The target was the response regulatory domain-containing protein from Tengunoibacter tsumagoiensis.

Target sequence: MDQAQKAVIIKPWNSVHAIIELQLRLELFSVKSYEDHLIALSELPQLVMKPDLIVIDLTVKNLPSIVAGIQSCCPNVRLIVLVDEKETKLAEDIRRLHNTHVLFKPFTVKTLLDLVRGDIYVEPTETN

Starting nanobody (VHH), numbered sequentially along the chain: EVQLVESGGGLVQPGGSLRLSCAASGRTSSTGNMGWYRQAPGKGRELVAGIYLAIGIIGYADSVKGRFTISRDNAKNTLYLQMNSLRPEDTAVYYCAFTPEPSVEFRERIFDYWGQGTLVTVSS

All structures and binding outcomes below were computed, and none was measured.

## Mutant 1: p.Ser103Phe and p.Arg107Tyr

In the binder's CDR3, Ser103 had hydrogen-bonded to the backbone of target Phe107. Binder Arg107 had formed salt bridges with target Asp84 and Glu85, but lay near the like charge of target Lys105. Computationally, the mutant bound favorably compared with the starting nanobody, and it became the working design.

The new Phe103 lay against target Pro106, Phe107 and Thr108. Binder Tyr107 hydrogen-bonded to target Asp84 and kept the arginine's packing against Lys105 and Pro106. Broader packing or relief of charge repulsion may have helped, but the two could not be separated.

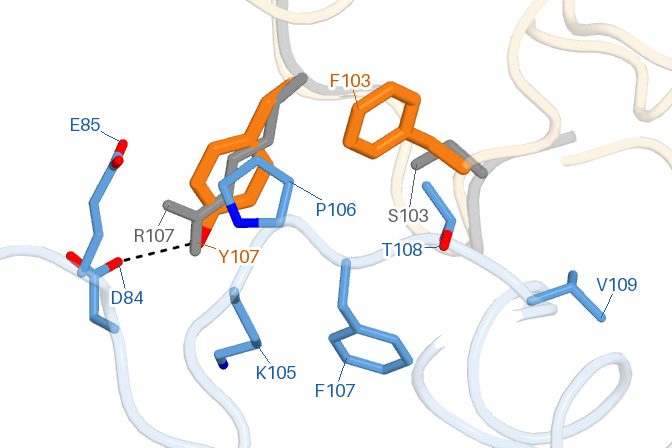
Mutations p.Ser103Phe and p.Arg107Tyr, with old side chains gray, new ones orange, and target residues including Asp84, Glu85, Lys105 and Phe107 blue. Only one of the repeated predictions is pictured each time, with dashes for its possible hydrogen bonds; the text follows the consensus of the predictions, so the two can differ.

## Mutant 2: p.Val104Asn and p.Glu105Met

Binder Val104 had touched target Val16, Ile19, Phe107 and Val109, sharing a backbone hydrogen bond with Phe107. Binder Glu105 had rested against target Val16 and Lys105. Relative to the working design, this mutant was predicted to bind far worse and was dropped.

It could not be placed reliably on the target. A polar amide probably suited the valine's hydrophobic surroundings poorly, although losing the glutamate may also have mattered.

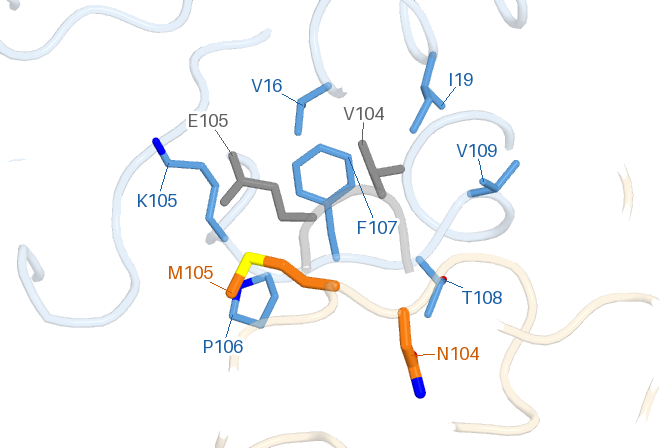
Mutations p.Val104Asn and p.Glu105Met, overlaid on the earlier pose beside target Val16, Ile19, Lys105 and Phe107.

## Mutant 3: p.Ile57Arg and p.Arg109Leu

Ile57, in the binder's CDR2, had contacted target Ile19 on a helix. Binder Arg109 had made a salt bridge with target Glu85 and leaned on Pro106. Predicted binding under these mutations was severely impaired, so the working design stayed.

No dependable complex emerged. Either placing a charge beside a nonpolar patch or removing the salt bridge could have been responsible.

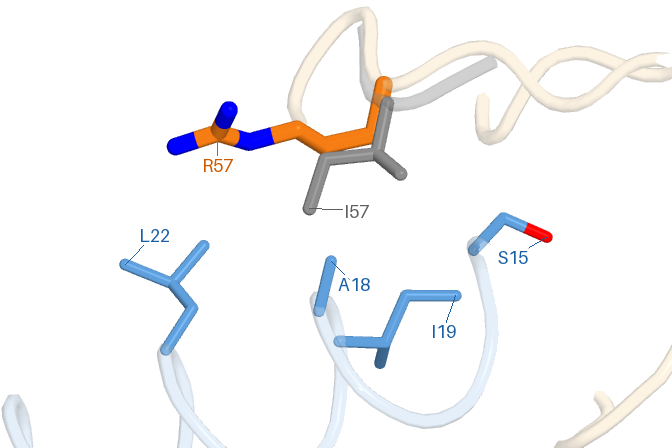
Mutation p.Ile57Arg, superimposed on the earlier pose near target Ser15, Ala18, Ile19 and Leu22.

## Mutant 4: p.Ile57Phe and p.Ile110Ser

Binder Ile57 and Ile110 had touched target Ile19 and Pro106, respectively. Modelled with the target, the mutant seemed a much weaker binder than the working design and was set aside.

Its placement was uncertain. Phenylalanine may have been too bulky against the helix, or serine too small and polar to cover the proline.

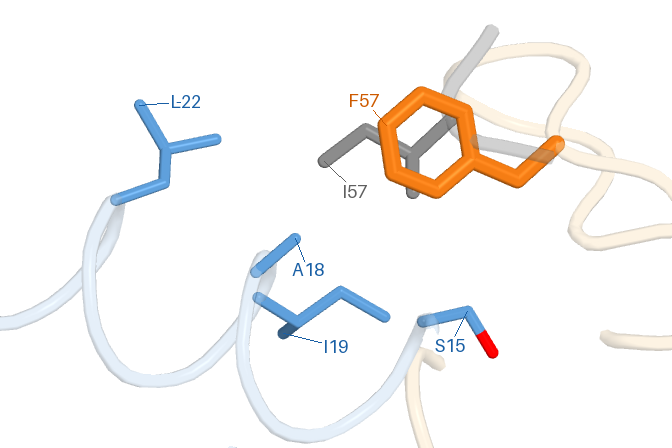
Mutation p.Ile57Phe with target Ser15, Ala18, Ile19 and Leu22.

## Mutant 5: p.Glu105His

Binder Glu105 had lain against target Val16 and Lys105, close to the negative charge of target Asp57. Computationally, the histidine mutant bound very unfavorably compared with the working design, which was retained.

The model gave no trustworthy pose. This lone mutation suggested that the glutamate's fit, or its charge near the target lysine, outweighed any repulsion from the aspartate.

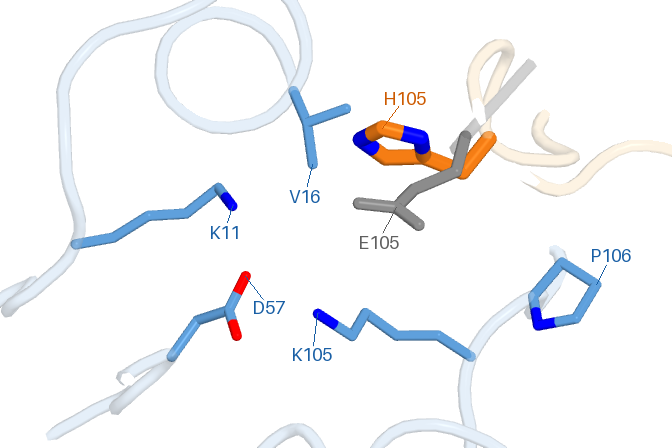
Mutation p.Glu105His, laid over the earlier pose near target Val16, Asp57 and Lys105.

## Mutant 6: p.Ile58Thr and p.Phe103Tyr

Binder Ile58 had only grazed target Ser15, while binder Phe103 had covered target Pro106, Phe107 and Thr108. Relative to the working design, the mutant was predicted to bind better, and both mutations were carried forward.

Each new residue touched the same partners as its predecessor, so the contacts did not explain the gain. Both mutations added a hydroxyl group, and neither could be credited alone.

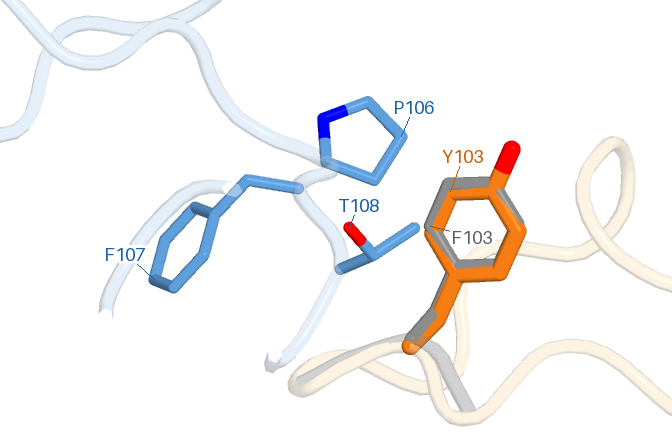
Mutation p.Phe103Tyr beside target Pro106, Phe107 and Thr108.

## Mutant 7: p.Tyr103Asn and p.Arg109Trp

Binder Tyr103 had lain along the target loop from Pro106 to Thr108, and binder Arg109 had paired with target Glu85. Computed binding was greatly impaired, and the working design was kept.

The binding geometry was unresolved. Asparagine lacked the ring's broad surface and tryptophan could not form the salt bridge, so either loss was a plausible cause.

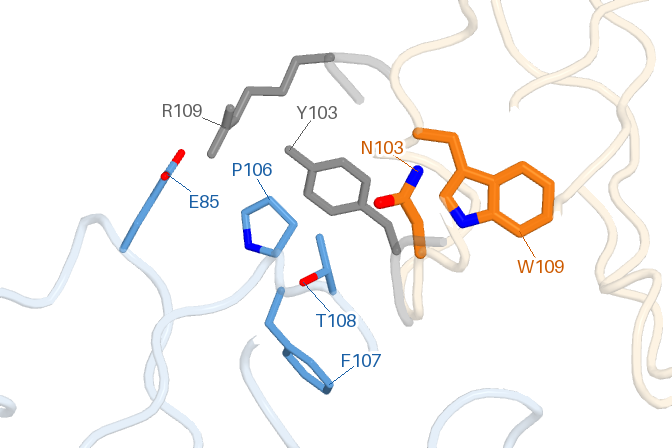
Mutations p.Tyr103Asn and p.Arg109Trp with target Glu85, Pro106, Phe107 and Thr108.

## Mutant 8: p.Glu105Arg and p.Arg109Lys

Binder Glu105 had contacted target Val16 and Lys105, while binder Arg109 had engaged target Glu85 and Pro106. In the model, this mutant appeared a far weaker binder than the working design and was discarded.

No reliable contacts could be read. The new arginine may have been repelled by target Lys105. Lysine preserved the charge at binder position 109, but perhaps not the reach and hydrogen bonding of arginine.

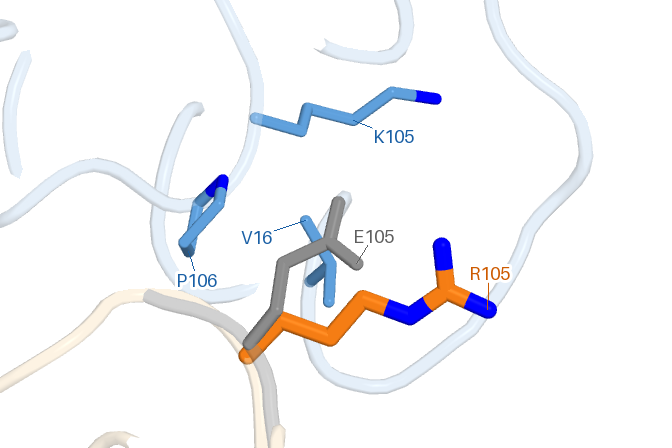
Mutation p.Glu105Arg near target Val16, Lys105 and Pro106.

## Mutant 9: p.Tyr103Ser

This mutation restored the binder's starting serine in place of the ring that had covered target Pro106, Phe107 and Thr108. Computationally, the mutant bound much less favorably than the working design, so tyrosine stayed.

The serine regained its hydrogen bond to the backbone of target Phe107. Binder Glu101 also picked up contact with target Thr108, and binder Val104 with target Ile20. Because this mutation came alone, it suggested that aromatic packing along the loop was worth more than those gains together.

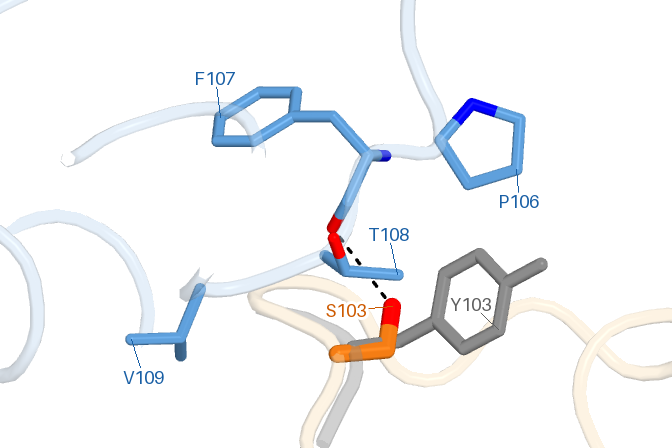
Mutation p.Tyr103Ser alongside target Pro106, Phe107, Thr108 and Val109.

## Mutant 10: p.Tyr52Leu and p.Ile57Thr

Binder Tyr52 and Ile57, both in CDR2, had pressed against target Ile19. Relative to the working design, the mutant was expected to bind far worse and was not kept.

The model did not settle on a convincing complex. Both replacements were smaller, and threonine was more polar than isoleucine, so the pair probably covered the target helix less well.

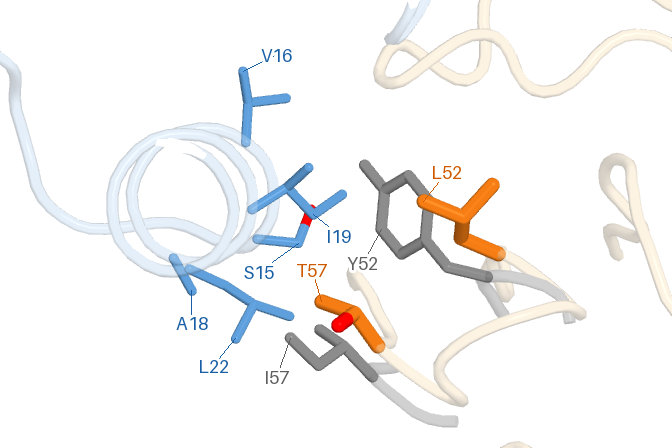
Mutations p.Tyr52Leu and p.Ile57Thr with target Ser15, Val16, Ala18, Ile19 and Leu22.

## Mutant 11: p.Tyr52Glu and p.Glu101Tyr

Binder Tyr52 had rested on target Ile19, whereas binder Glu101 had only brushed target Thr108. Modelled binding was sharply impaired, leaving the working design unchanged.

The pose was too uncertain to interpret. A carboxylate facing the target's isoleucine seemed a likely liability, though an effect of the new tyrosine could not be excluded.

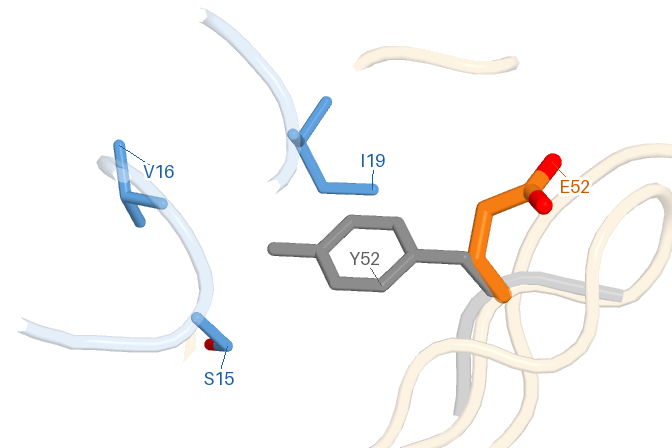
Mutation p.Tyr52Glu, overlaid on the earlier pose beside target Ser15, Val16 and Ile19.

## Mutant 12: p.Phe106Tyr

Binder Phe106 had made only glancing contact with target Ser15. Modelled in the complex, the mutant seemed a weaker binder than the working design, and phenylalanine was retained.

The tyrosine settled against target Ser15, but binder Ile55 lost contact with target Ile19, and binder Tyr107 lost its hydrogen bond to target Asp84. Accommodating the hydroxyl may have shifted the binder enough to disturb these other contacts.

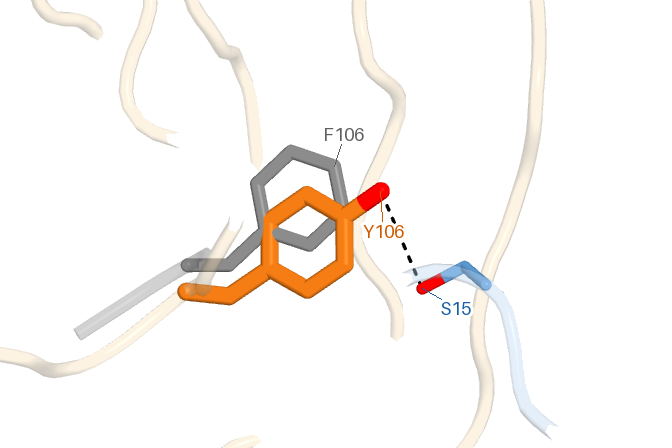
Mutation p.Phe106Tyr next to target Ser15.

## Mutant 13: p.Pro102Lys and p.Arg109Val

Binder Pro102 had shared a backbone hydrogen bond with target Val109, and binder Arg109 had formed its salt bridge with target Glu85. Computationally, the mutant bound far less favorably than the working design and was dropped.

No credible pose was obtained. Losing the salt bridge, bringing a charged lysine beside the target's valine, or both could have accounted for the decline.

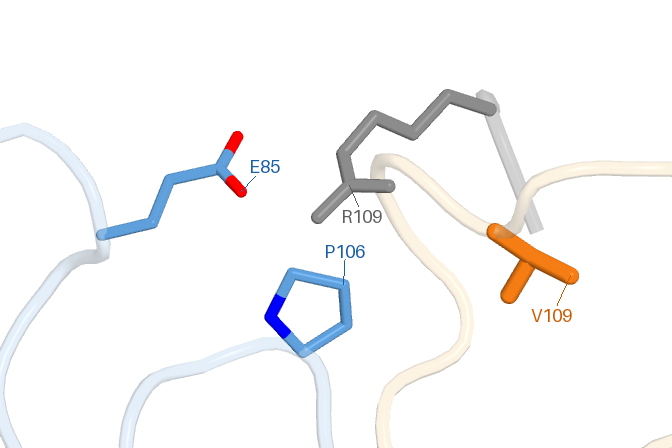
Mutation p.Arg109Val with target Glu85 and Pro106.

## Mutant 14: p.Pro102Leu

Binder Pro102 had met target Val109 through a backbone hydrogen bond. Relative to the working design, the leucine mutant was predicted to bind far better, and it was carried forward.

Leucine kept that bond and added packing against target Ile19 and Val109. Binder Tyr52 gained contact with target Ser15, binder Glu101 did so with target Thr108, and binder Val104 exchanged target Ile19 for Ile20. The leucine probably filled a hydrophobic space that proline had left open.

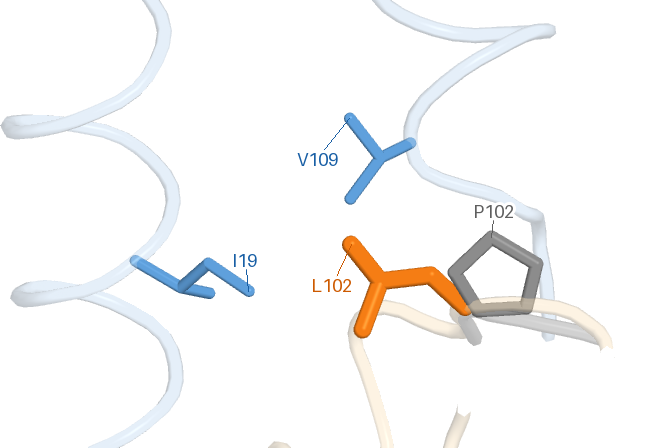
Mutation p.Pro102Leu beside target Ile19 and Val109.

## Mutant 15: p.Tyr52Ser

Binder Tyr52 had lain against target Ser15 and Ile19. Predicted binding under this mutation was heavily impaired, and the working design stood.

The mutant's position on the target remained uncertain. Serine retained a hydroxyl but not the ring, which suggested that the ring's size and reach mattered. The mutants carrying leucine or glutamate here were consistent with that reading.

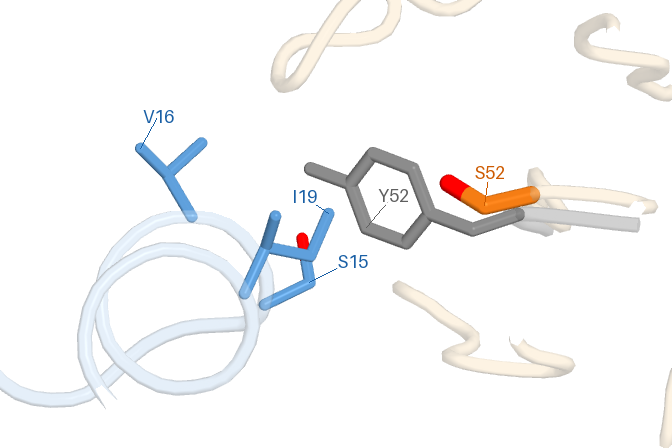
Mutation p.Tyr52Ser near target Ser15, Val16 and Ile19.

## The resulting design

Mutant 14 ranked best overall, with a confidently modelled interface and far better predicted binding than the start. It differed from the starting nanobody by p.Ile58Thr, p.Pro102Leu, p.Ser103Tyr and p.Arg107Tyr.

Final sequence: EVQLVESGGGLVQPGGSLRLSCAASGRTSSTGNMGWYRQAPGKGRELVAGIYLAIGITGYADSVKGRFTISRDNAKNTLYLQMNSLRPEDTAVYYCAFTPELYVEFYERIFDYWGQGTLVTVSS

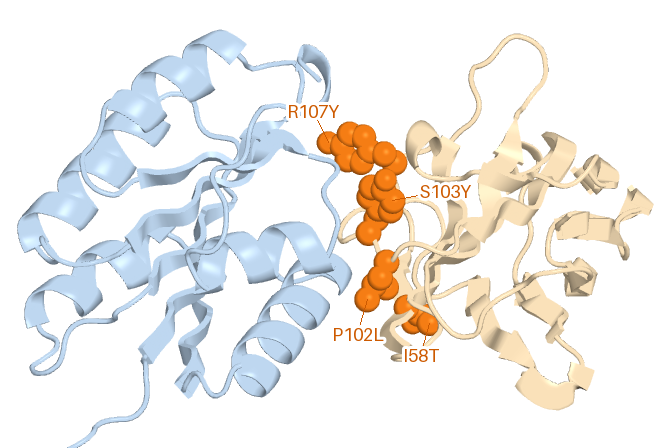
The whole final complex, with the target pale blue, the binder pale orange and the side chains that differ from the start as orange spheres.

The predictions favored a binder that covered the target's helical patch around Ile19 and its loop from Pro106 to Thr108 with nonpolar and aromatic side chains. Single mutations gave the clearest support for binder Leu102 against target Ile19 and Val109, a tyrosine ring at binder positions 52 and 103, and binder Glu105 beside target Lys105. Binder residues 102 and 104 also held the target through backbone hydrogen bonds.

Paired mutations gave less direct support for aliphatic side chains at binder positions 57, 104 and 110, and for binder Arg109 opposite target Glu85. Binder Thr58 and Tyr107 arrived in favorable pairs, so their individual value remained open.

On the binder, the predictions disfavored shrinking Tyr52 or Tyr103, replacing Glu105 with histidine, and adding a hydroxyl to Phe106. Pairs that removed Arg109, or put charged or small polar side chains against the target's hydrophobic surface, also fared poorly.